# Mutating a minibinder against an acyl-CoA thioesterase

The starting design is an 82-residue minibinder that lays its first strand alongside a strand of the target, with its first helix resting nearby. The target is an acyl-CoA thioesterase from Streptomyces sp. NBC_00322.

Target sequence: MNHLPSTDVGVLVPVDVHFDDLDPMGMLHNSRYQVWVERAWVEFGRGQGLGGASGFEGDAFQVVKAFAITYDVPVMGLGQCAVHLWMERLGSASATAGYRVCSDEGRTTHAHGTRTVVRLDSTTLRPTPWSDRAREVSRTIERPKSSDQPQVGTGPAS

Starting design: MSTTINIYAQDMDEAEAFDVAEDALDAYAELRGLTAEVVSITSEEYDDEEGTVTVYVFDVVLSDEDGEVVAPLVVSMEVRHN

The predicted pose of the binder on its target:
């Protein structure tokens, strides 16, 4: 049973498996998952008119603060996969996106997790709020929220 | 054999790191209809050829709606300080 969001939530971005993505065993290199997820977000954002002519301006001028991954079923062999993207949370200058690397129809989950970014002002390099357009786009791919959020325990840090 | 969420992060303090870990835990647990409880958090810091890294390990238990512990979960988070 797949517990991840159905493909009705978010968007599904096709990805071709290239020969150099695979290790000698025919499995996708673990480092390629992050690259695929990043490419999928860039492609989606450009299609929504984010990032200007270069694809790296405005809302797309950002840094990846964190990438969380759980490996499920390995990607094996050449062919086509997809990256399923949605928005988990949008803050003032930060965003946490959910993702699933999956088979091209979304049937098999290969990996899943979250990717956290912070938008930066290109001059000061400080966090700067998302544009109204970015907020609008985020709402179209937002995963339905639950009011019963798990709490992270208050383990002593000191 | 517990599942591990691996987090690779940069340039954040402890409070930010815990927020990121919480987001990952929330995403993992909510998608499965489970509740996550952090049992312990440990940390250590080391230097490598590229700089300083802080490692957080979150030991987590997942429970169903009835409160029954279903599985353990580990969050392994590396924060690189540039």
């Amino acid at each position: 049973m797949n517990h991840l969001p159905s493909t009705d939530v978010g968007v599904l971005v096709p990805v071709d498996v290239h020969f150099d993505d695979l290790d000698p065993m025919g499995m996708l290199h673990n480092s390629r998952y992050q690259v695929w997820v990043e490419r999928a977000w860039v492609e989606f954002g450009r299609g929504q008119g984010l990032g200007g002519a270069s694809g790296f301006e405005g809302d797309a001028f950002q840094v990846v603060k964190a990438f969380a991954i759980t490996y499920d079923v390995p990607v094996m062999g050449l062919g086509q996969c997809a990256v399923h993207l949605w928005m988990e949370r949008l803050g003032s200058a930060s965003a946490t996106a959910g993702y699933r690397v999956c088979s091209d129809e979304g049937r098999t989950t290969h990996a899943h997790g979250t990717r956290t970014v912070v938008r930066l002002d290109s001059t000061t390099l400080r966090p700067t709020p998302w544009s109204d357009r970015a907020r609008e786009v985020s709402r179209t791919i937002e995963r339905p929220k639950s009011s019963d959020q798990p709490q992270v325990g208050t383990g002593p840090a000191s | 054999m517990s599942t591990t969420i691996n987090i690779y992060a940069q340039d954040m303090d402890e409070a930010e790191a815990f927020d990121v870990a919480e987001d990952a835990l929330d995403a993992y647990a909510e998608l499965r209809g489970l509740t996550a409880e952090v049992v312990s958090i440990t940390s250590e810091e080391y230097d490598d050829e590229e700089g300083t890294v802080t490692v957080y390990v979150f030991d987590v238990v997942l429970s169903d709606e009835d409160g029954e512990v279903v599985a353990p979960l580990v969050v392994s988070m590396e924060v690189r300080h540039n």

Binder residues 6, 8 and 10 pair, backbone to backbone, with the target's Ile69, Phe67 and Lys65. The helix reaches the target's Ala66, Arg89, His112, Arg143 and N-terminal loop.

All structures and changes in binding here are computed predictions, not measurements. Each design mutates the baseline, meaning the best binder so far, and is compared with it.

## 1. Tyr8 to His

The binder's Tyr8 makes a backbone hydrogen bond with the target's Phe67. Does Tyr8 to His damage predicted binding?

It does, and the baseline stays. His8 keeps that bond, and binder Glu30 gains one to target Ser146, so the contacts don't explain the decline.

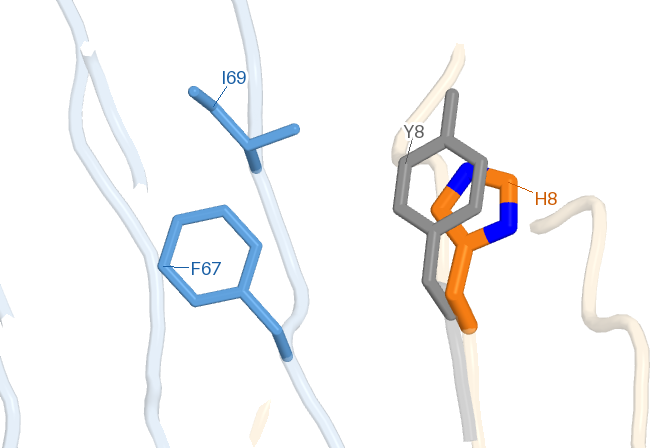
Tyr8 to His near target Phe67 and Ile69, with the old side chain gray, the new one orange and target residues blue. Each close-up shows one of several predicted models, with close polar atoms joined by dashes; the text follows the consensus of the predictions, so the two can differ.

## 2. Ala24 to Arg

Ala24, on the binder's helix, grazes the target's Ala68 and Thr114. Before Ala24 to Arg goes on an order sheet, is it expected to hurt binding?

Yes, badly. No reliable bound arrangement emerges. A long, charged side chain probably cannot fit where the helix lies so close to the target.

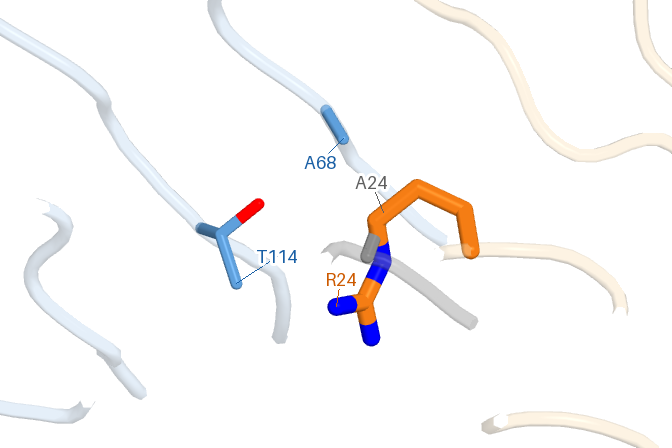
Ala24 to Arg near target Ala68 and Thr114.

## 3. Asp23 to Ala

The binder's Asp23 forms a salt bridge with the target's Arg89. Would the Asp23 to Ala variant be preferred over the baseline?

No, the baseline is predicted to bind far better. The variant cannot be placed with confidence. Alanine has no charge to offer, which suggests that the bridge helps anchor the helix.

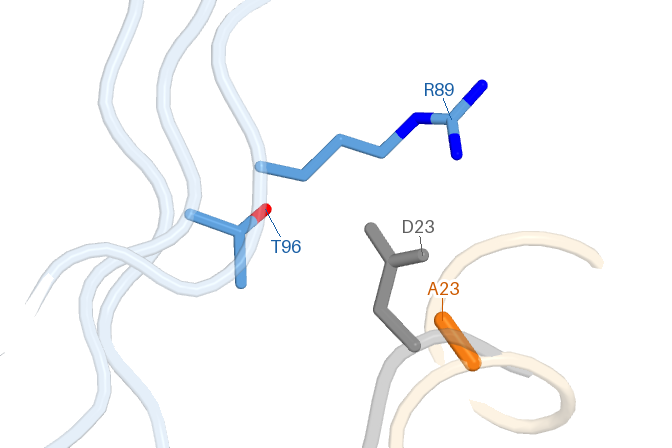
Asp23 to Ala near target Arg89 and Thr96.

## 4. Leu31 to Asn and Leu34 to Tyr

The binder's Leu31 rests against the target's Leu4, Pro5 and Arg143, while its loop residue Leu34 has no lasting contact. Do Leu31 to Asn and Leu34 to Tyr damage modelled binding?

They do. Asn31 touches target His3 and hydrogen-bonds to its backbone, while Tyr34 finds no steady partner. The binder shifts, losing its salt bridges to target Arg89 and Arg143 and its bond to His112. Polar asparagine may suit this greasy patch poorly, though neither mutation is isolated.

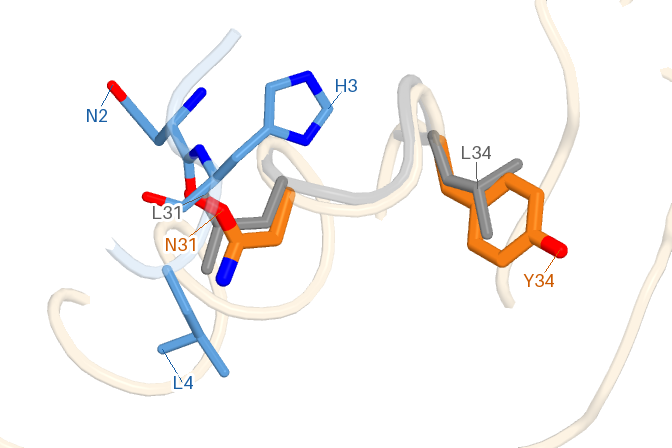
Leu31 to Asn and Leu34 to Tyr near target Asn2, His3 and Leu4, with the old binder overlaid on the new pose.

## 5. Glu30 to Ala and Leu31 to Glu

The binder's Glu30 lies against target Arg143 in a salt bridge, and its Leu31 meets target Leu4, Pro5 and Arg143. Before ordering Glu30 to Ala with Leu31 to Glu, should we expect harm?

Yes, predicted binding suffers. Ala30 loses touch, Glu31 meets only target His3, and the binder moves, breaking its Arg32 bond to target His112. Losing either the charge pair or the hydrophobic packing could be responsible.

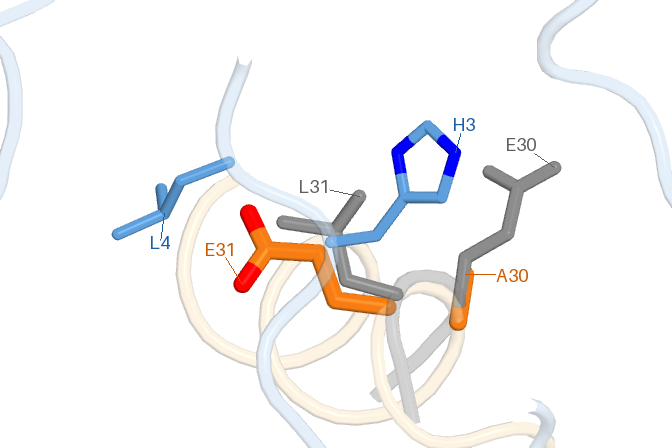
Glu30 to Ala and Leu31 to Glu near target His3 and Leu4, with the old binder overlaid on the new pose.

## 6. Asn6 to Leu and Gln10 to Thr

The binder's Asn6 pairs with target Ile69. Its Gln10 bonds to target Lys65 through the main chain and to Val64's backbone through the side chain. Would Asn6 to Leu with Gln10 to Thr be preferred?

No, the baseline is far ahead in predicted binding, and the variant has no dependable pose. Threonine may be too short to reach Val64, but Leu6 could also contribute.

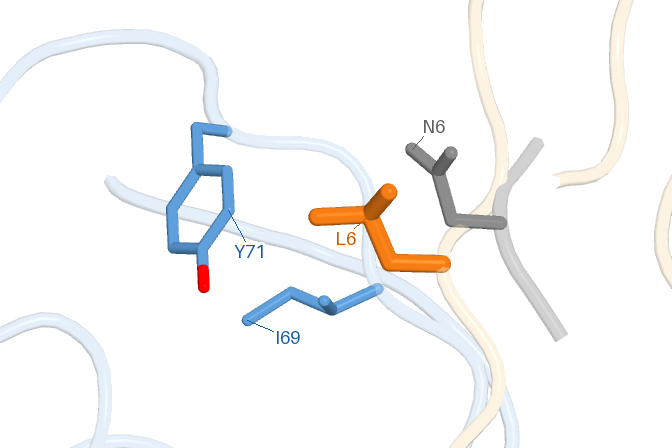
Asn6 to Leu near target Ile69 and Tyr71.

## 7. Ile5 to Met and Val20 to Ala

The binder's Ile5 brushes target Ala68, Ile69 and Thr70, and its Val20 sits against target Ala66. Do Ile5 to Met and Val20 to Ala damage computed binding?

They do. Met5 settles against Ala68, but Ala20 no longer holds a contact. The gain may not repay the lost packing on Ala66, although the two effects cannot be separated.

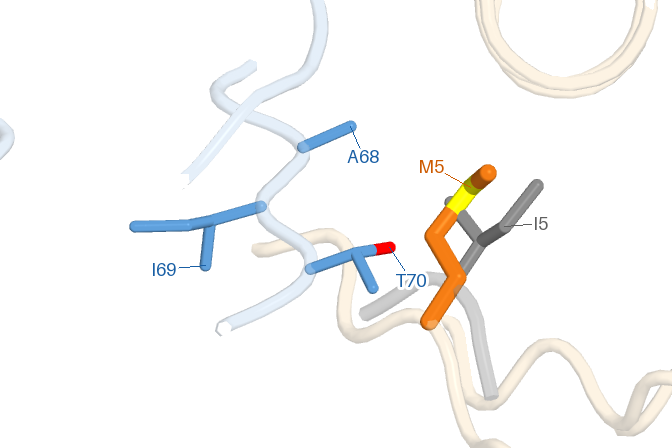
Ile5 to Met near target Ala68, Ile69 and Thr70.

## 8. Asn6 to Thr and Tyr28 to His

The binder's Asn6 pairs with target Ile69, and its Tyr28 lightly touches target Thr70 and His112. Before Asn6 to Thr and Tyr28 to His are ordered, are they expected to hurt binding?

No, they are predicted to help, and this design becomes the baseline. Thr6 keeps the backbone pairing, and His28 hydrogen-bonds to His112 as binder Arg32 lets go of it. Threonine's liking for strands and the new bond are both plausible contributors.

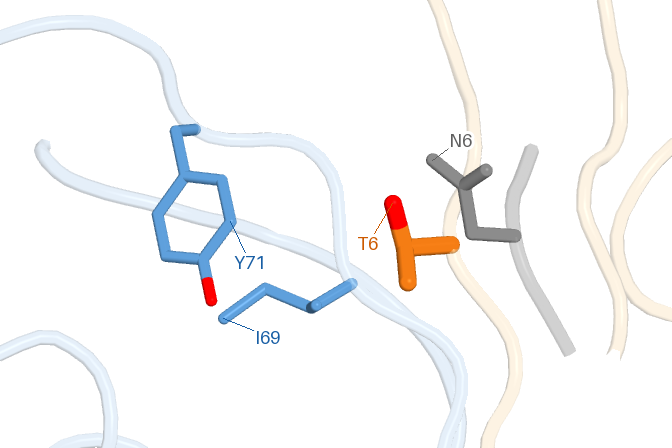
Asn6 to Thr near target Ile69 and Tyr71.

## 9. Thr3 to Val and Ile5 to Val

The binder's Thr3 skims target Thr70, and its Ile5 skims target Ala68, Ile69 and Thr70. Would Thr3 to Val with Ile5 to Val be preferred?

No, predicted binding is far poorer, with no trustworthy pose. Such light contacts hardly explain so large a loss.

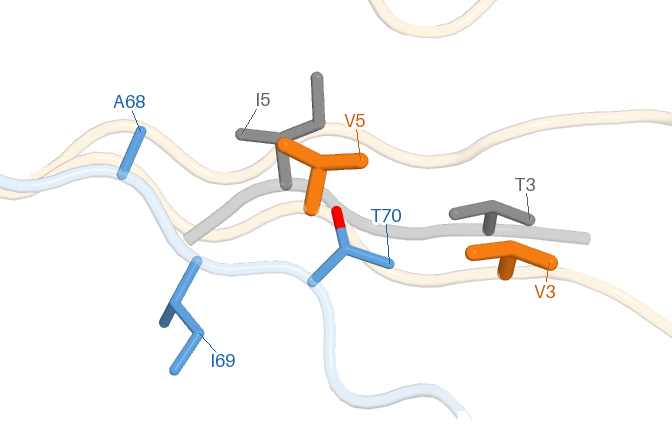
Thr3 to Val and Ile5 to Val near target Ala68, Ile69 and Thr70.

## 10. Tyr8 to Leu and Arg32 to Lys

The binder's Tyr8 pairs with target Phe67, while its Arg32 now only grazes target His3. Do Tyr8 to Leu and Arg32 to Lys damage predicted binding?

They don't; it improves, and both carry forward. Leu8 preserves the pairing, while Lys32 lies against target Asn2 and forms a salt bridge with Asp72. Those new contacts may help, but leucine's share is unknown.

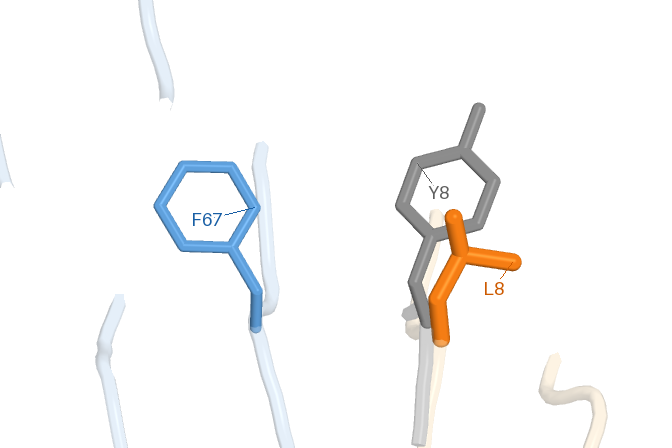
Tyr8 to Leu near target Phe67.

## 11. Ile5 to Val and Leu8 to Ile

The binder's Ile5 lightly meets target residues 68 to 70, and its Leu8 pairs with target Phe67. Before ordering Ile5 to Val with Leu8 to Ile, should we expect harm?

Yes, modelled binding suffers greatly, and no convincing complex forms. Both designs containing Val5 fare this way, which casts suspicion on shortening Ile5, though it is never mutated alone.

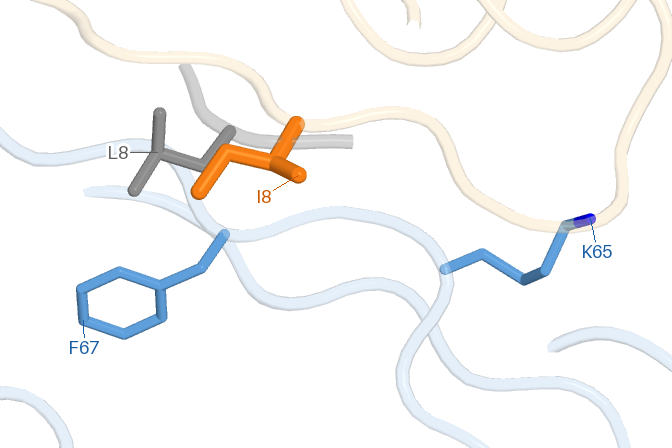
Leu8 to Ile near target Lys65 and Phe67, with the variant overlaid on the earlier design's pose.

## 12. Asp23 to Glu

The binder's Asp23 still holds its salt bridge with target Arg89. Would the Asp23 to Glu variant be preferred?

No, the baseline is predicted to bind better. Glu23 keeps the bridge, packs against Arg89 and Thr96, and hydrogen-bonds to Thr96. However, binder Val20 leaves target Ala66, and binder Lys32 loses target Asp72. The extra length may nudge the helix out of place, so reach seems to matter as well as charge.

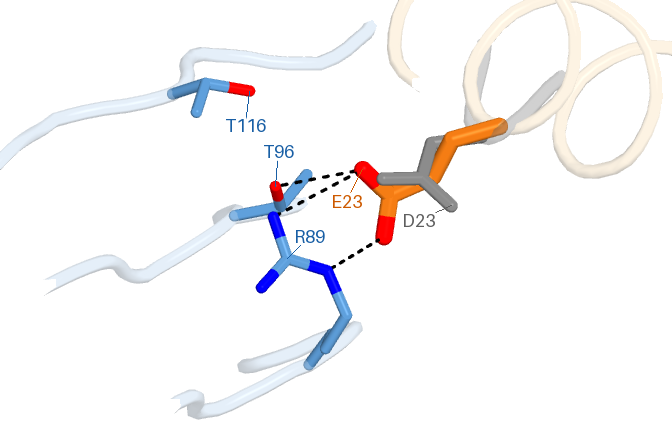
Asp23 to Glu near target Arg89, Thr96 and Thr116.

## 13. Leu8 to Asp and Gln10 to Asp

The binder's Leu8 pairs with target Phe67, and its Gln10 bonds to target Val64 and Lys65. Do Leu8 to Asp and Gln10 to Asp damage predicted binding?

They do, severely, leaving no reliable pose. Aspartate is a poor strand former and lacks glutamine's hydrogen-bond donor, so either mutation could loosen the pairing.

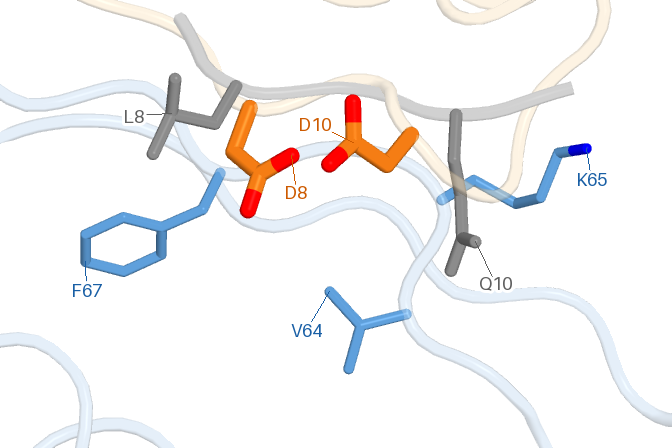
Leu8 to Asp and Gln10 to Asp near target Val64, Lys65 and Phe67, with the variant overlaid on the earlier design's pose.

## 14. Thr6 to Ile and Lys32 to Tyr

The binder's Thr6 pairs with target Ile69, and its Lys32 touches target Asn2 and bridges to Asp72. Before Thr6 to Ile and Lys32 to Tyr are ordered, are they expected to hurt binding?

Yes, the predicted loss is large, and the binder's placement becomes uncertain. Tyrosine may crowd the target's N-terminus. Alternatively, position 6 may dislike greasy side chains, as the design with Leu6 also hints.

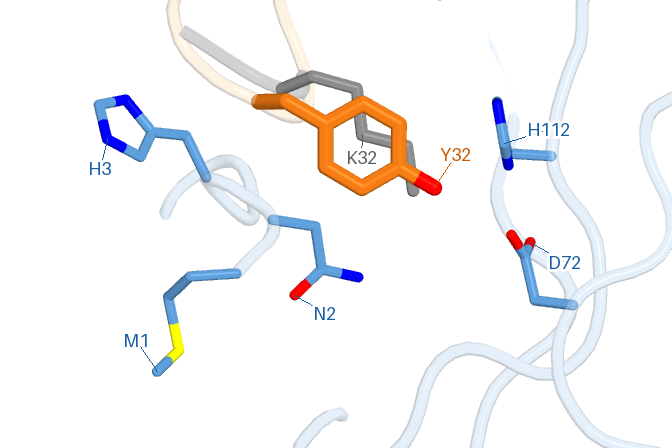
Lys32 to Tyr near target Asn2, His3, Asp72 and His112, with the variant overlaid on the earlier design's pose.

## 15. Leu8 to Ile and Leu31 to Pro

The binder's Leu8 pairs with target Phe67, and its Leu31 nestles against target Leu4, Pro5 and His112. Would Leu8 to Ile with Leu31 to Pro be preferred?

No, the baseline has better computed binding. Ile8 keeps the pairing, and Pro31 retains Leu4 and Pro5 but not His112. Binder Lys32 also loses its bridge to target Asp72. Proline may distort the helix end, though Ile8 cannot be cleared.

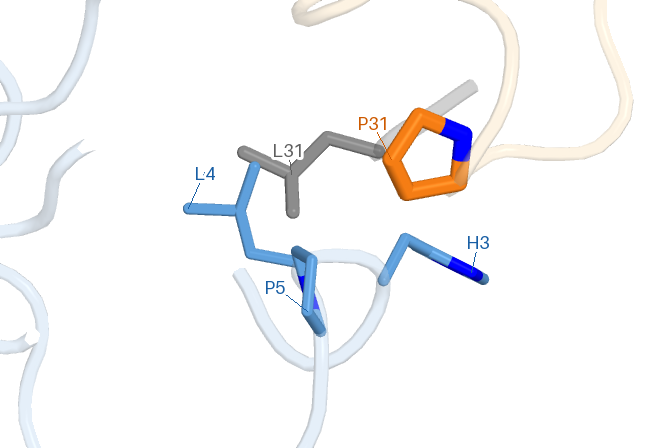
Leu31 to Pro near target His3, Leu4 and Pro5, with the old binder overlaid on the new pose.

## 16. Leu8 to Trp and Ala9 to Gln

The binder's Leu8 pairs with target Phe67, and its Ala9 sits against target Ala66. Do Leu8 to Trp and Ala9 to Gln damage modelled binding?

They do, greatly, and no credible pose remains. Both add bulk where the strands meet, and either might obstruct their close approach.

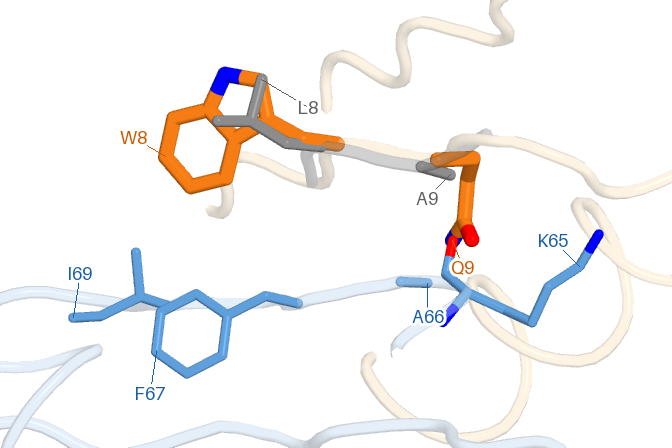
Leu8 to Trp and Ala9 to Gln near target Lys65, Ala66 and Phe67, with the variant overlaid on the earlier design's pose.

## 17. Ala27 to Leu

Ala27, on the binder's helix, just reaches the target's Glu88 and Thr114. Before Ala27 to Leu goes on an order sheet, is it expected to hurt binding?

No, it helps in the prediction and joins the baseline. Leu27 packs against both residues, probably filling space that alanine leaves empty. Binder Gly33 gains a backbone hydrogen bond to target His3. The Lys32 bridge to target Asp72 disappears, so it seems dispensable.

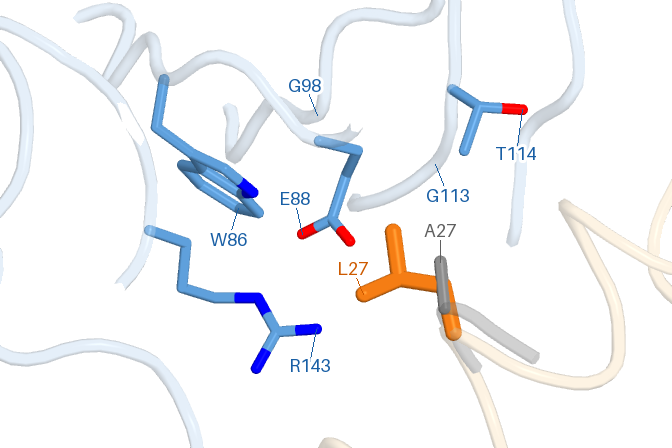
Ala27 to Leu near target Trp86, Glu88 and Thr114.

## 18. Gln10 to Glu and Leu31 to Met

The binder's Gln10 bonds to target Val64 and Lys65. Its Leu31 packs against target Leu4, Pro5 and His112 and now shares a backbone bond with His3. Would Gln10 to Glu with Leu31 to Met be preferred?

No, the baseline is predicted to bind far better. Glu10 holds no steady contact, and Met31 keeps only Leu4. Binder Leu27 loses target Glu88, and binder Gly33 loses target His3. Glutamate cannot donate glutamine's hydrogen bond, and methionine may fit less snugly, so either could be at fault.

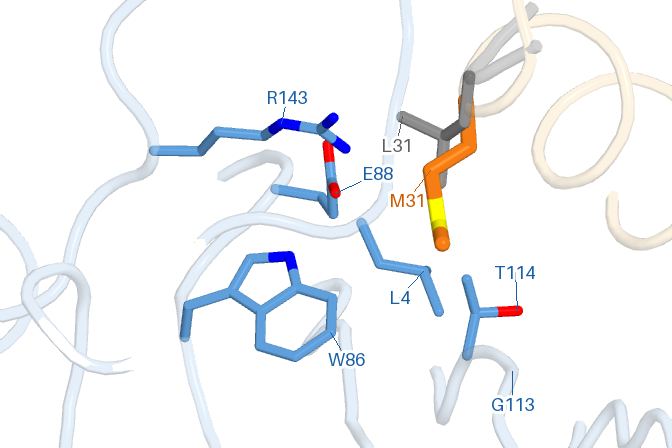
Leu31 to Met near target Leu4, Trp86 and Glu88, with the old binder overlaid on the new pose.

## 19. Leu8 to Trp and Val20 to Tyr

The binder's Leu8 pairs with target Phe67, and its Val20 rests on target Ala66. Do Leu8 to Trp and Val20 to Tyr damage predicted binding?

They do, by a wide margin. Trp8 keeps the pairing and adds target Val64, while Tyr20 meets target Ala66 and Ala68 and hydrogen-bonds to Thr114. Only the bond from binder Gly33 to target His3 is lost. The contacts explain little here, though the large rings may strain the fit.

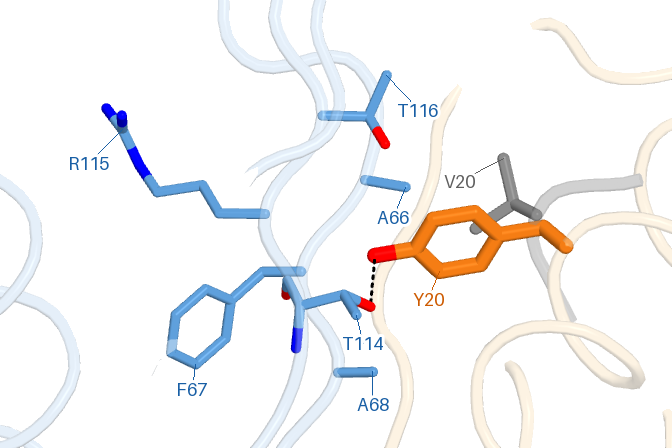
Val20 to Tyr near target Ala66, Ala68 and Thr114.

## The best design

Design 17 is the overall best, with a confidently modelled interface and far better predicted binding than the start. It carries Asn6 to Thr, Tyr8 to Leu, Ala27 to Leu, Tyr28 to His and Arg32 to Lys.

Final design: MSTTITILAQDMDEAEAFDVAEDALDLHAELKGLTAEVVSITSEEYDDEEGTVTVYVFDVVLSDEDGEVVAPLVVSMEVRHN

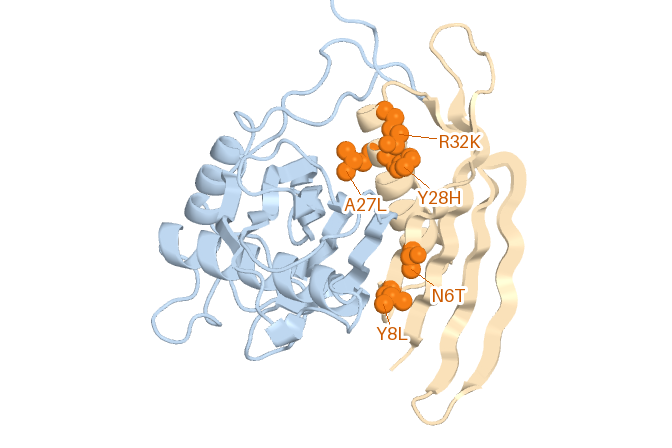
The final complex, with the target pale blue, the binder pale orange and side chains that differ from the start as orange spheres.

## What this target wants

The predictions favor a binder strand paired with the target's Lys65 to Ile69. It carries threonine at 6, leucine at 8 and glutamine at 10, whose amide reaches the target's Val64 backbone. Binder Ile7, Ala9 and Met12 pack against target Ala68, Ala66 and Lys65.

On the helix, the clearest preferences come from single mutations: a short acid at 23 for target Arg89, a small residue at 24, and leucine at 27 against target Glu88 and Thr114. Paired mutations more tentatively support valine at 20, histidine at 28 for target His112, glutamate at 30 for target Arg143, and leucine at 31 against target Leu4 and Pro5.

The predictions discourage removing or lengthening Asp23, arginine at 24 and histidine at 8. With less certainty, they also discourage shortening Ile5, greasy residues at 6, tryptophan at 8, and replacing Gln10 or Leu31. Added contacts alone do not ensure better predicted binding, and the favored side chains appear to be those that fit while leaving the strand and helix seated.